# Exploring a minibinder's interface with threonyl-tRNA synthetase

On threonyl-tRNA synthetase from Hyphomicrobiales, this 94-residue minibinder covers a surface of helices, short strands and loops, where hydrophobic side chains lie among charged ones. The target sequence may represent just one domain of the enzyme.

Target: MLTGPLCRAGRALVEISRDNLAKLSKVDASVIEDFERKIDKPSAETINQLQSALEDLGAVFIPEDERGVGVRLKFTASEAKRIAILEGEGGIIAQDDVT

Starting binder: HHDHDDNGDHISLTPEERENLLSQGNIVFAVGRDELYEARNLEEYEQAAAFAQGTVNYFGDIARISGDPIFARMPAERSAELERVLAAERARLQ

Computed backbone of the complex, before any changes:
């Protein structure tokens, strides 16, 4: 689930202000600020709105189980395939349903 | 001289891919470092440490597979900085 620090990093990567994220996500900018500053944790629905808006702008959130969660920008389909192989991410794209 | 492009099992990065991956790693590392500075207890410290270490690992993985010399240098530099910040911030919280 998106955390305040991940939201802060995702915004930095896609280069948008808190105000613009608020417009795109339909979440008040003050709610975003309190979330990022660890003052108040909003509902899971609100967190999902923020995550979806950042993903629409090209952020990709990496699960924490893979040694320190990160966030990166989305690559082209060719780049994503090459980078997924490099990172050893056994994600959905890398699994071609060999059972 | 062999001018065909078998680069010894590396996946070459385009200039755009390299610039984007480098910038992304640096941005996320800086956030992780700031989260360490702002940690209020050991639980927050451990979470920030894992966050920052993940970005160092990211640089290392790209370097290993791509063979790109910029990425080879970045993990060592970021790891050294991270080690110093980790030690200082752990001492502050104890």
């Amino acid at each position: 689930m998106l955390t305040g620090p991940l939201c802060r990093a995702g915004r930095a990567l896609v280069e948008i202000s808190r105000d613009n994220l608020a417009k795109l996500s339909k979440v008040d900018a003050s709610v975003i600020e309190d979330f990022e500053r660890k003052i108040d944790k909003p509902s899971a629905e609100t967190i999902n709105q923020l995550q979806s808006a950042l993903e629409d702008l090209g952020a990709v959130f990496i699960p924490e189980d893979e040694r320190g969660v990160g966030v990166r920008l989305k690559f082209t389909a060719s780049e994503a395939k090459r980078i997924a192989i490099l990172e050893g991410e056994g994600g959905i794209i890398a699994q071609d349903d060999v059972t | 001289h062999h001018d065909h492009d078998d680069n010894g099992d590396h996946i070459s990065l385009t200039p755009e891919e390299r610039e984007n991956l480098l910038s992304q790693g640096n941005i996320v590392f800086a956030v992780g470092r700031d989260e360490l500075y702002e940690a209020r207890n050991l639980e927050e410290y451990e979470q920030a440490a894992a966050f920052a270490q993940g970005t160092v690992n990211y640089f290392g993985d790209i370097a290993r597979i791509s063979g790109d010399p910029i990425f080879a240098r970045m993990p060592a530099e970021r790891s050294a900085e991270l080690e110093r910040v980790l030690a200082a911030e752990r001492a502050r919280l104890q």

Every structure and binding outcome here is a computational prediction, and none comes from an assay. Each step makes one or more substitutions in the template, meaning the best design so far.

## Step 1: Q24I+F51W

Binder Q24, in helix 1, rests against target L13 and L73 and hydrogen-bonds to the L73 backbone. Binder F51, in helix 2, touches target L6 and V69. True or false: Q24I+F51W and the template bind about equally?

Result: False; predicted binding is far worse. No reliable pose emerges. A lost hydrogen bond or crowding by tryptophan could be responsible.

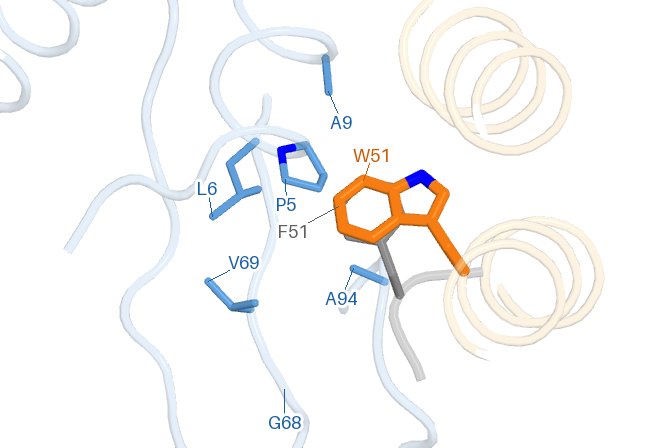
F51W (old side chain gray, new orange) with target P5, L6, A9, G68, V69 and A94 (blue). Here and below, any dashes link polar atoms that lie close in one sampled model; only those that persist from model to model count as bonds in the text.

## Step 2: E35R

Binder E35, in helix 1, touches target P5 and forms salt bridges with target R8 and K38. Is E35R a favourable change?

Result: No, it is predicted to be unfavourable. The pose is uncertain, but arginine would probably repel the positive residues that glutamate attracts.

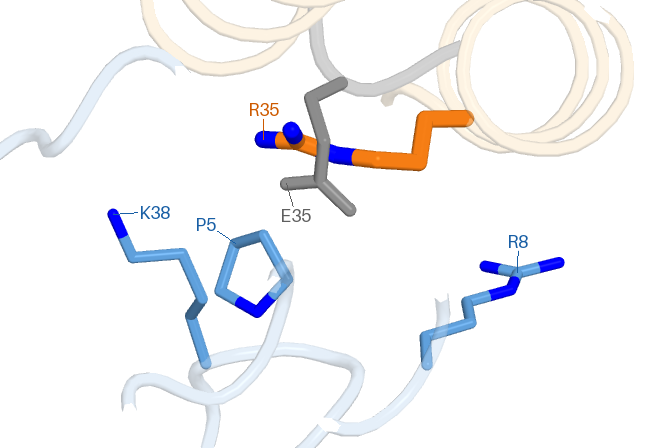
E35R with target P5, R8 and K38.

## Step 3: E35H

Imagine histidine replacing that same glutamate beside target P5, R8 and K38. How would affinity compare?

Result: Modelled affinity is lower. No dependable structure shows why, but histidine is mostly neutral, which suggests that simply removing the negative charge is costly.

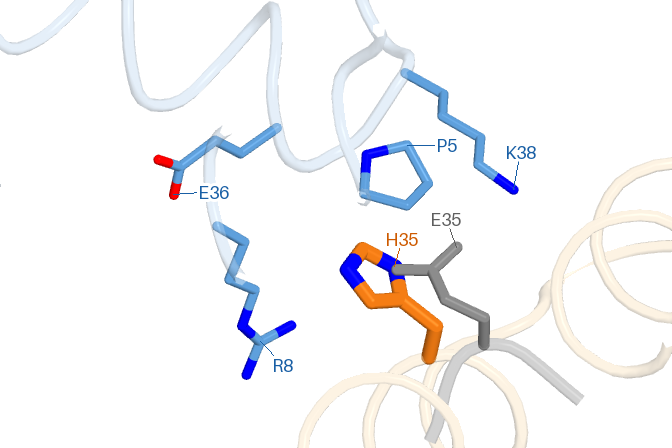
E35H with target P5, R8, E36 and K38.

## Step 4: L21A+E44G

Binder L21, in helix 1, grazes target F75 and I83, while binder E44, in helix 2, brushes target K38. Should L21A+E44G keep, gain or lose binding?

Result: It is expected to lose a great deal, and its placement is unresolved. Such light contacts explain little. A smaller side chain or a flexible glycine may destabilize the binder itself.

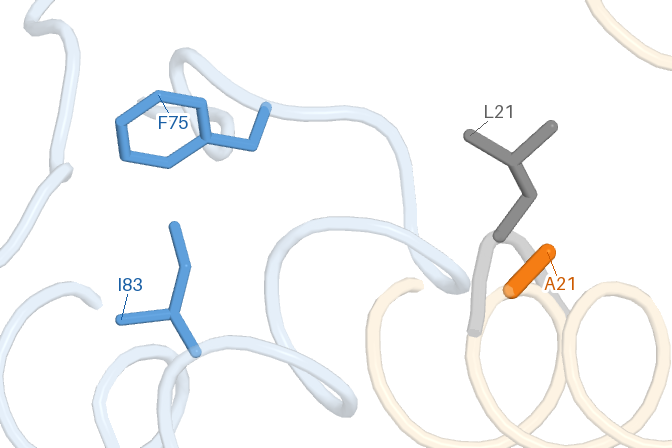
L21A with target F75 and I83.

## Step 5: I11Y+F51W

Binder I11, in a loop, lies against target R82 and L86, and binder F51 meets target L6 and V69. Does I11Y+F51W improve the binder?

Result: It appears not; predicted binding worsens sharply, with no trustworthy pose. F51W also features in step 1, making its bulk a suspect, but it is never tested alone.

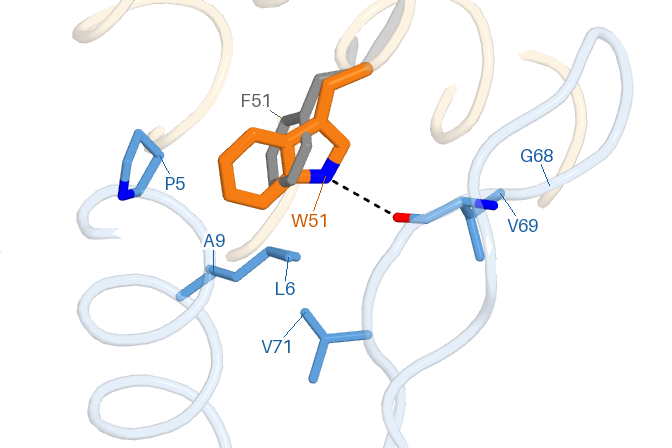
F51W with target P5, L6, A9, G68, V69 and V71.

## Step 6: Q24D

Q24D shortens and charges the binder side chain that touches target L13 and hydrogen-bonds to target L73. Agree or disagree: this makes a better binder?

Result: Disagree; predicted binding is about equal, so the template stays. D24 still touches both residues but loses the hydrogen bond. That bond may be dispensable, or offset by a new one from binder R40 to the target K38 backbone.

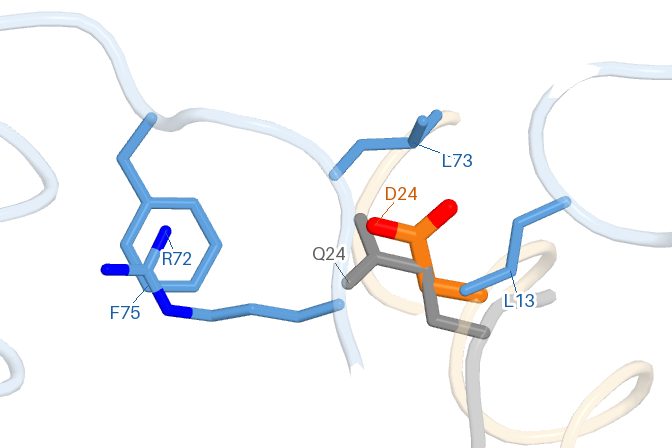
Q24D with target L13, R72, L73 and F75.

## Step 7: S23R

Binder S23, in helix 1, has no consistent contact with the target. True or false: S23R leaves binding about the same?

Result: False; computed binding is far better, and this becomes the template. R23 forms a salt bridge with target E15, plausibly because arginine supplies both reach and charge. The binder also shifts, and its R40 and N57 hydrogen-bond to the backbones of target K38 and R67, respectively, which may contribute.

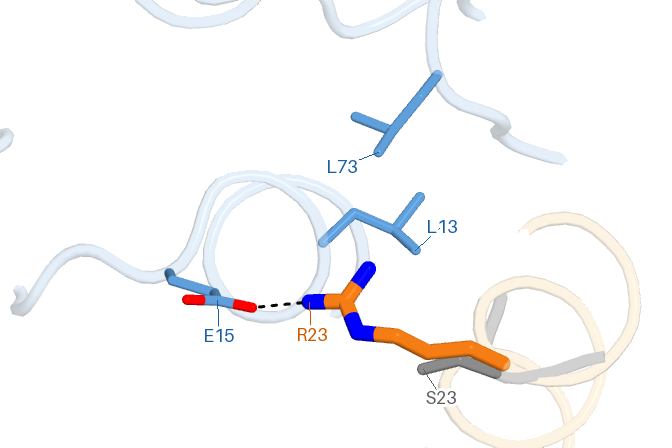
S23R with target L13, E15 and L73.

## Step 8: Y58I

Binder Y58, in helix 2, lacks a stable partner on the target. Is Y58I favourable for binding?

Result: Yes, strongly so in the prediction, and it is carried forward. I58 settles against target I62 and G70, where a compact, branched hydrophobe seems to fit better than tyrosine's ring. Elsewhere, binder E17 and N20 gain hydrogen bonds to target S78 and E79, respectively.

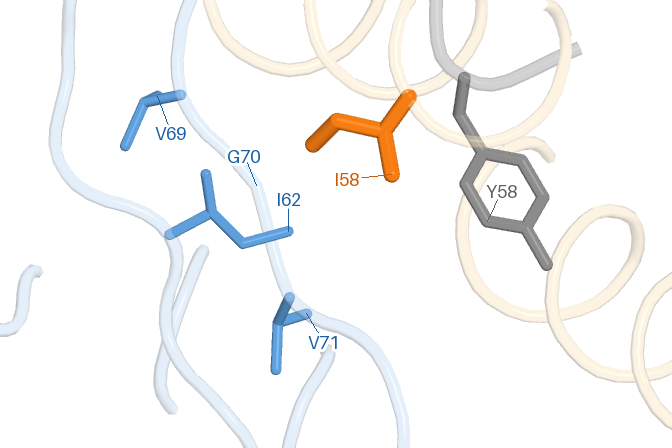
Y58I with target I62, V69, G70 and V71.

## Step 9: Q47E+I58Y

In the binder's helix 2, Q47 touches target P5, and I58 touches target I62 and G70. How would affinity change with Q47E+I58Y?

Result: Predicted affinity is far lower. The pose moves, and neither new residue holds a target contact. Given step 8, restoring tyrosine probably accounts for much of the loss; the share of Q47E is unknown.

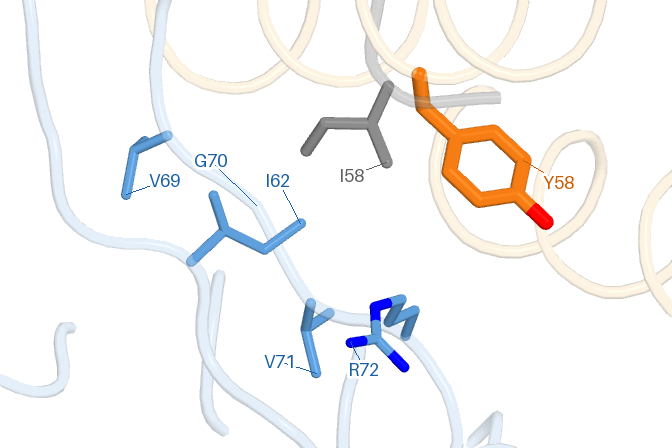
I58Y with target I62, V69, G70, V71 and R72.

## Step 10: I58S

I58S puts a small polar residue where the binder's isoleucine meets target I62 and G70. Should it keep, gain or lose binding?

Result: A large loss is expected. Serine makes no lasting contact, and binder V28 and F51 lose touch with target V71 and G70, respectively. Together with tyrosine, this suggests the site needs a medium-sized hydrophobe.

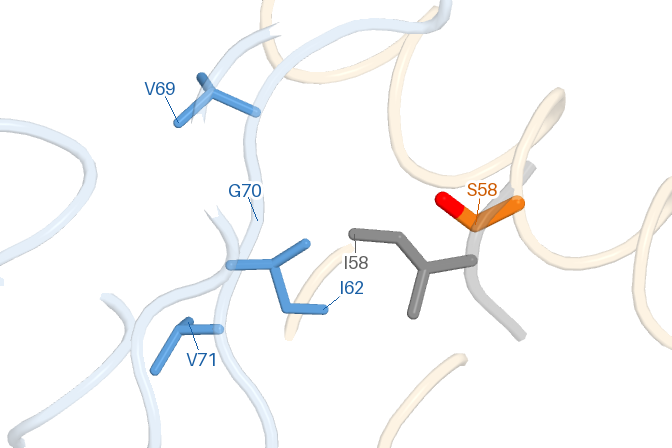
I58S with target I62, V69, G70 and V71.

## Step 11: E44P

In the current template, E44 of helix 2 leans on target K38. Is the binder improved by E44P?

Result: Apparently not; modelled binding is far worse, and the binder cannot be placed reliably. Proline lacks the backbone hydrogen used in helical bonding, so it may distort helix 2 while also removing a charge near target K38.

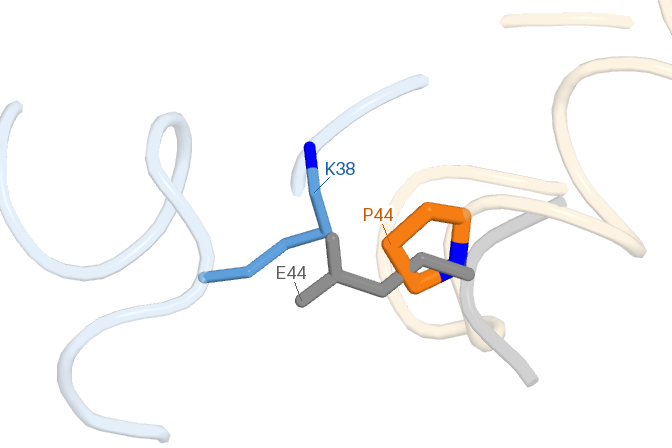
E44P laid onto the template's pose, with target K38.

## Step 12: V28I

Binder V28, in helix 1, sits against target L13 and V71. Agree or disagree: V28I, one carbon larger, binds better?

Result: Disagree; it is predicted to bind far worse. I28 keeps the same partners, but binder L13 loses contact with target R82, and binder F59 with target R72. The local contacts do not explain the drop, though extra bulk may wedge a snug interface apart.

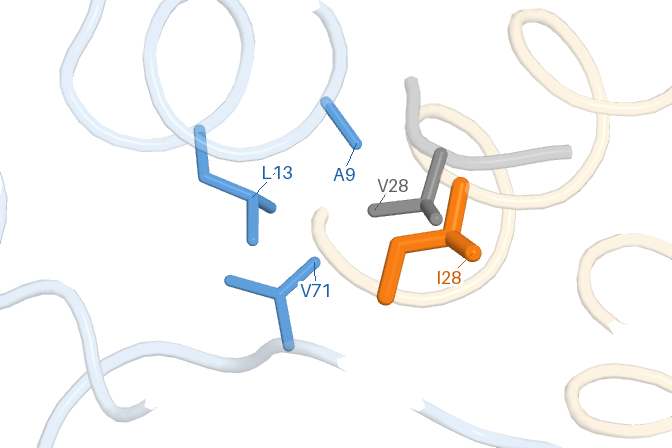
V28I with target A9, L13 and V71.

## Step 13: E17R+N20S

Binder E17, in helix 1, hydrogen-bonds to target S78, touches target E79 and forms a salt bridge with target R82. Nearby, binder N20 hydrogen-bonds to target E79. True or false: E17R+N20S binds about as well as the template?

Result: False; predicted binding is worse. R17 forms a salt bridge with target E79, while S20 finds no regular partner. The new bridge apparently cannot replace the lost polar network, though neither substitution can be blamed individually.

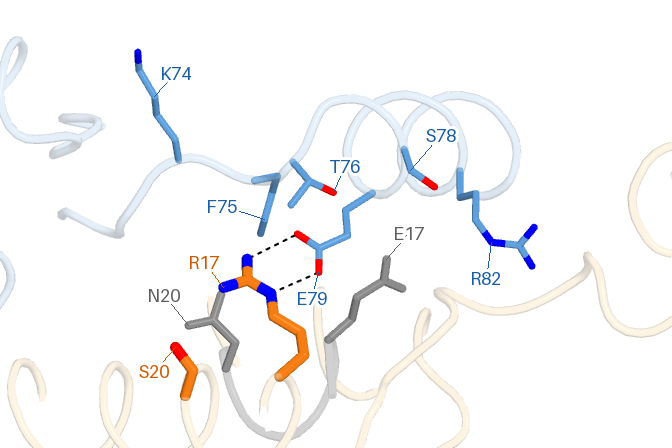
E17R+N20S with target K74, F75, T76, S78, E79 and R82.

## Step 14: F51L+Q53S

In the binder's helix 2, F51 contacts target L6, A9, V69 and G70, while Q53 only skims target R67. Is F51L+Q53S favourable?

Result: Yes, predicted binding improves, and both join the template. L51 rests on target P5, S53 grazes target R67 and G68, and binder A50 gains a backbone-to-backbone hydrogen bond with target V69. Smaller side chains may let the backbones approach, but the credit belongs to the pair.

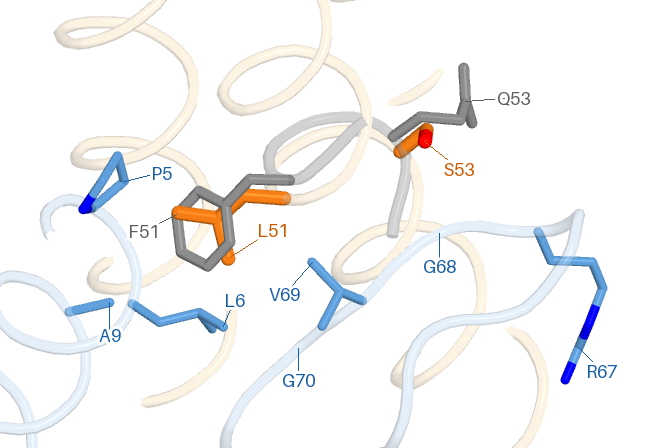
F51L+Q53S with target P5, L6, A9, R67, G68, V69 and G70.

## Step 15: I27A

Binder I27, in helix 1, covers target A12 and L13. How would affinity compare after trimming it to alanine?

Result: Computed affinity is roughly unchanged, and the template keeps I27. A27 only brushes target A12, but binder R23 gains a hydrogen bond to the target L13 backbone and packing against target E15, which may compensate.

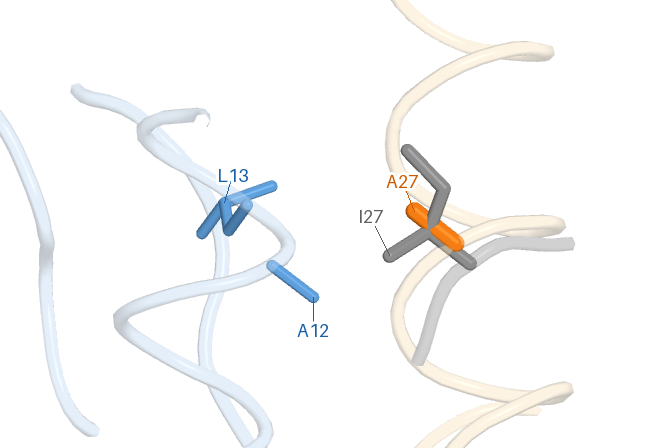
I27A with target A12 and L13.

## Step 16: E35K

Binder E35 still touches target P5 and pairs with target R8 and K38. Should E35K keep, gain or lose binding?

Result: It is expected to lose heavily. K35 touches target P5 and R8 and hydrogen-bonds to the target E36 backbone, but the salt bridges vanish, including those from binder D34 and E38 to target R8. As with arginine and histidine, the missing negative charge is the likely cause.

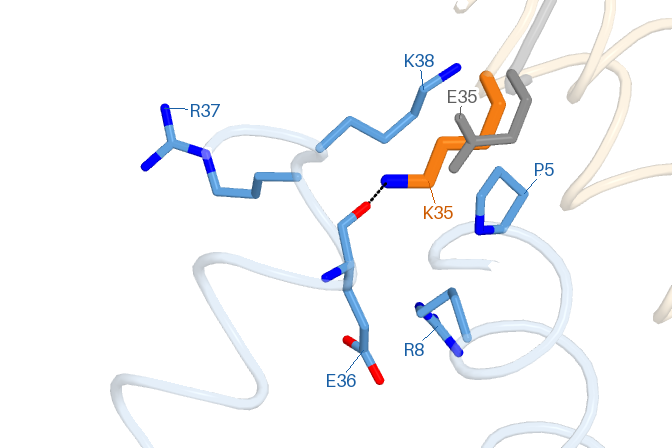
E35K with target P5, R8, E36, R37 and K38.

## Step 17: F59R

Binder F59, in helix 2, makes only glancing contact with target R72. Does F59R improve the binder?

Result: It appears not; predicted binding falls steeply, with no convincing pose. That faint contact cannot explain much. Arginine might repel target R72 or disturb the binder's own hydrophobic packing.

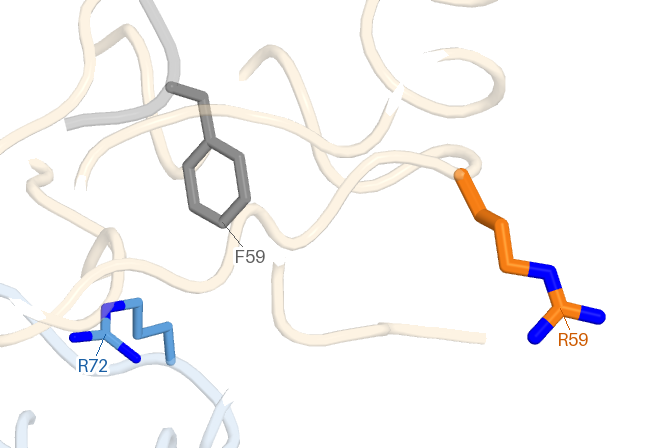
F59R laid onto the template's pose, with target R72.

## Step 18: A50R

Binder A50, in helix 2, shares a backbone hydrogen bond with target V69. Agree or disagree: A50R binds better than the template?

Result: Disagree; modelled binding is about equal, so A50 stays. R50 keeps the bond and adds a salt bridge with target E64, while binder I11 loses contact with target R82. These changes may cancel, or the bridge may barely repay the cost of pulling charges away from water.

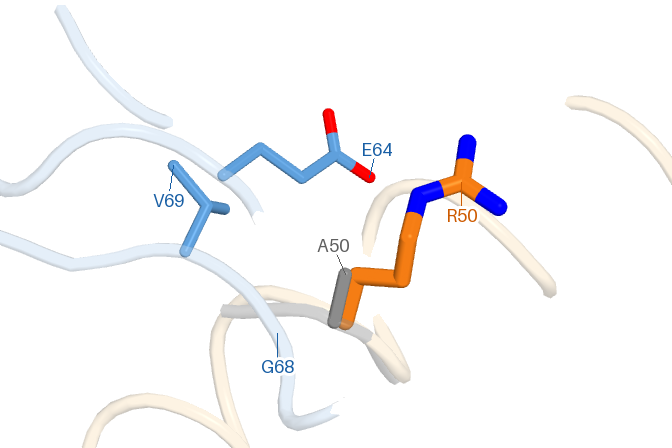
A50R with target E64, G68 and V69.

## S23R+F51L+Q53S+Y58I: what this target wants

The best design is the template from step 14, which carries S23R+F51L+Q53S+Y58I. It is predicted to bind far better than the start, with a confidently modelled interface.

Final binder: HHDHDDNGDHISLTPEERENLLRQGNIVFAVGRDELYEARNLEEYEQAAALASGTVNIFGDIARISGDPIFARMPAERSAELERVLAAERARLQ

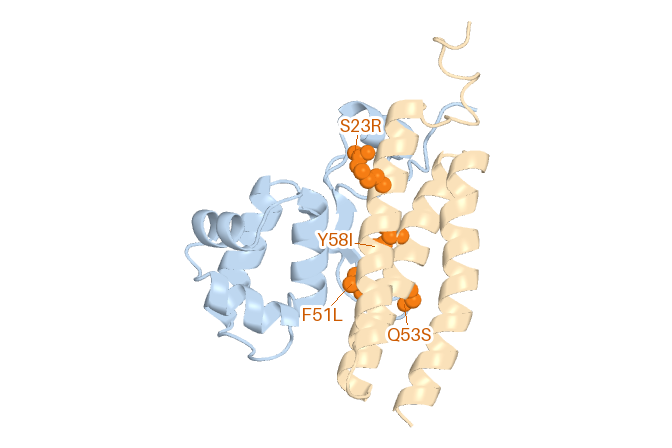
The final complex, with the target pale blue, the binder pale orange and side chains that differ from the start as orange spheres.

The predictions favor closely fitted hydrophobic side chains on the binder: isoleucine at 58 against target I62 and G70, and valine at 28 against target L13 and V71. Leucine at 51 with serine at 53 is preferred as a pair.

Around that packing, they favor complementary charges. Binder E35 faces target R8 and K38, supported by binder D34 and E38, while binder E17 and N20 together engage target S78, E79 and R82. Arginine is favored at binder position 23, although its salt bridge with target E15 is not among the final model's steady contacts. Binder positions 24, 27 and 50 tolerate the single substitutions tried.

The predictions argue against removing the binder's negative charge at 35, enlarging 28, or placing tyrosine or serine at 58, proline at 44 or arginine at 59. Tryptophan at 51 and L21A+E44G also look risky, though that evidence comes only from paired substitutions.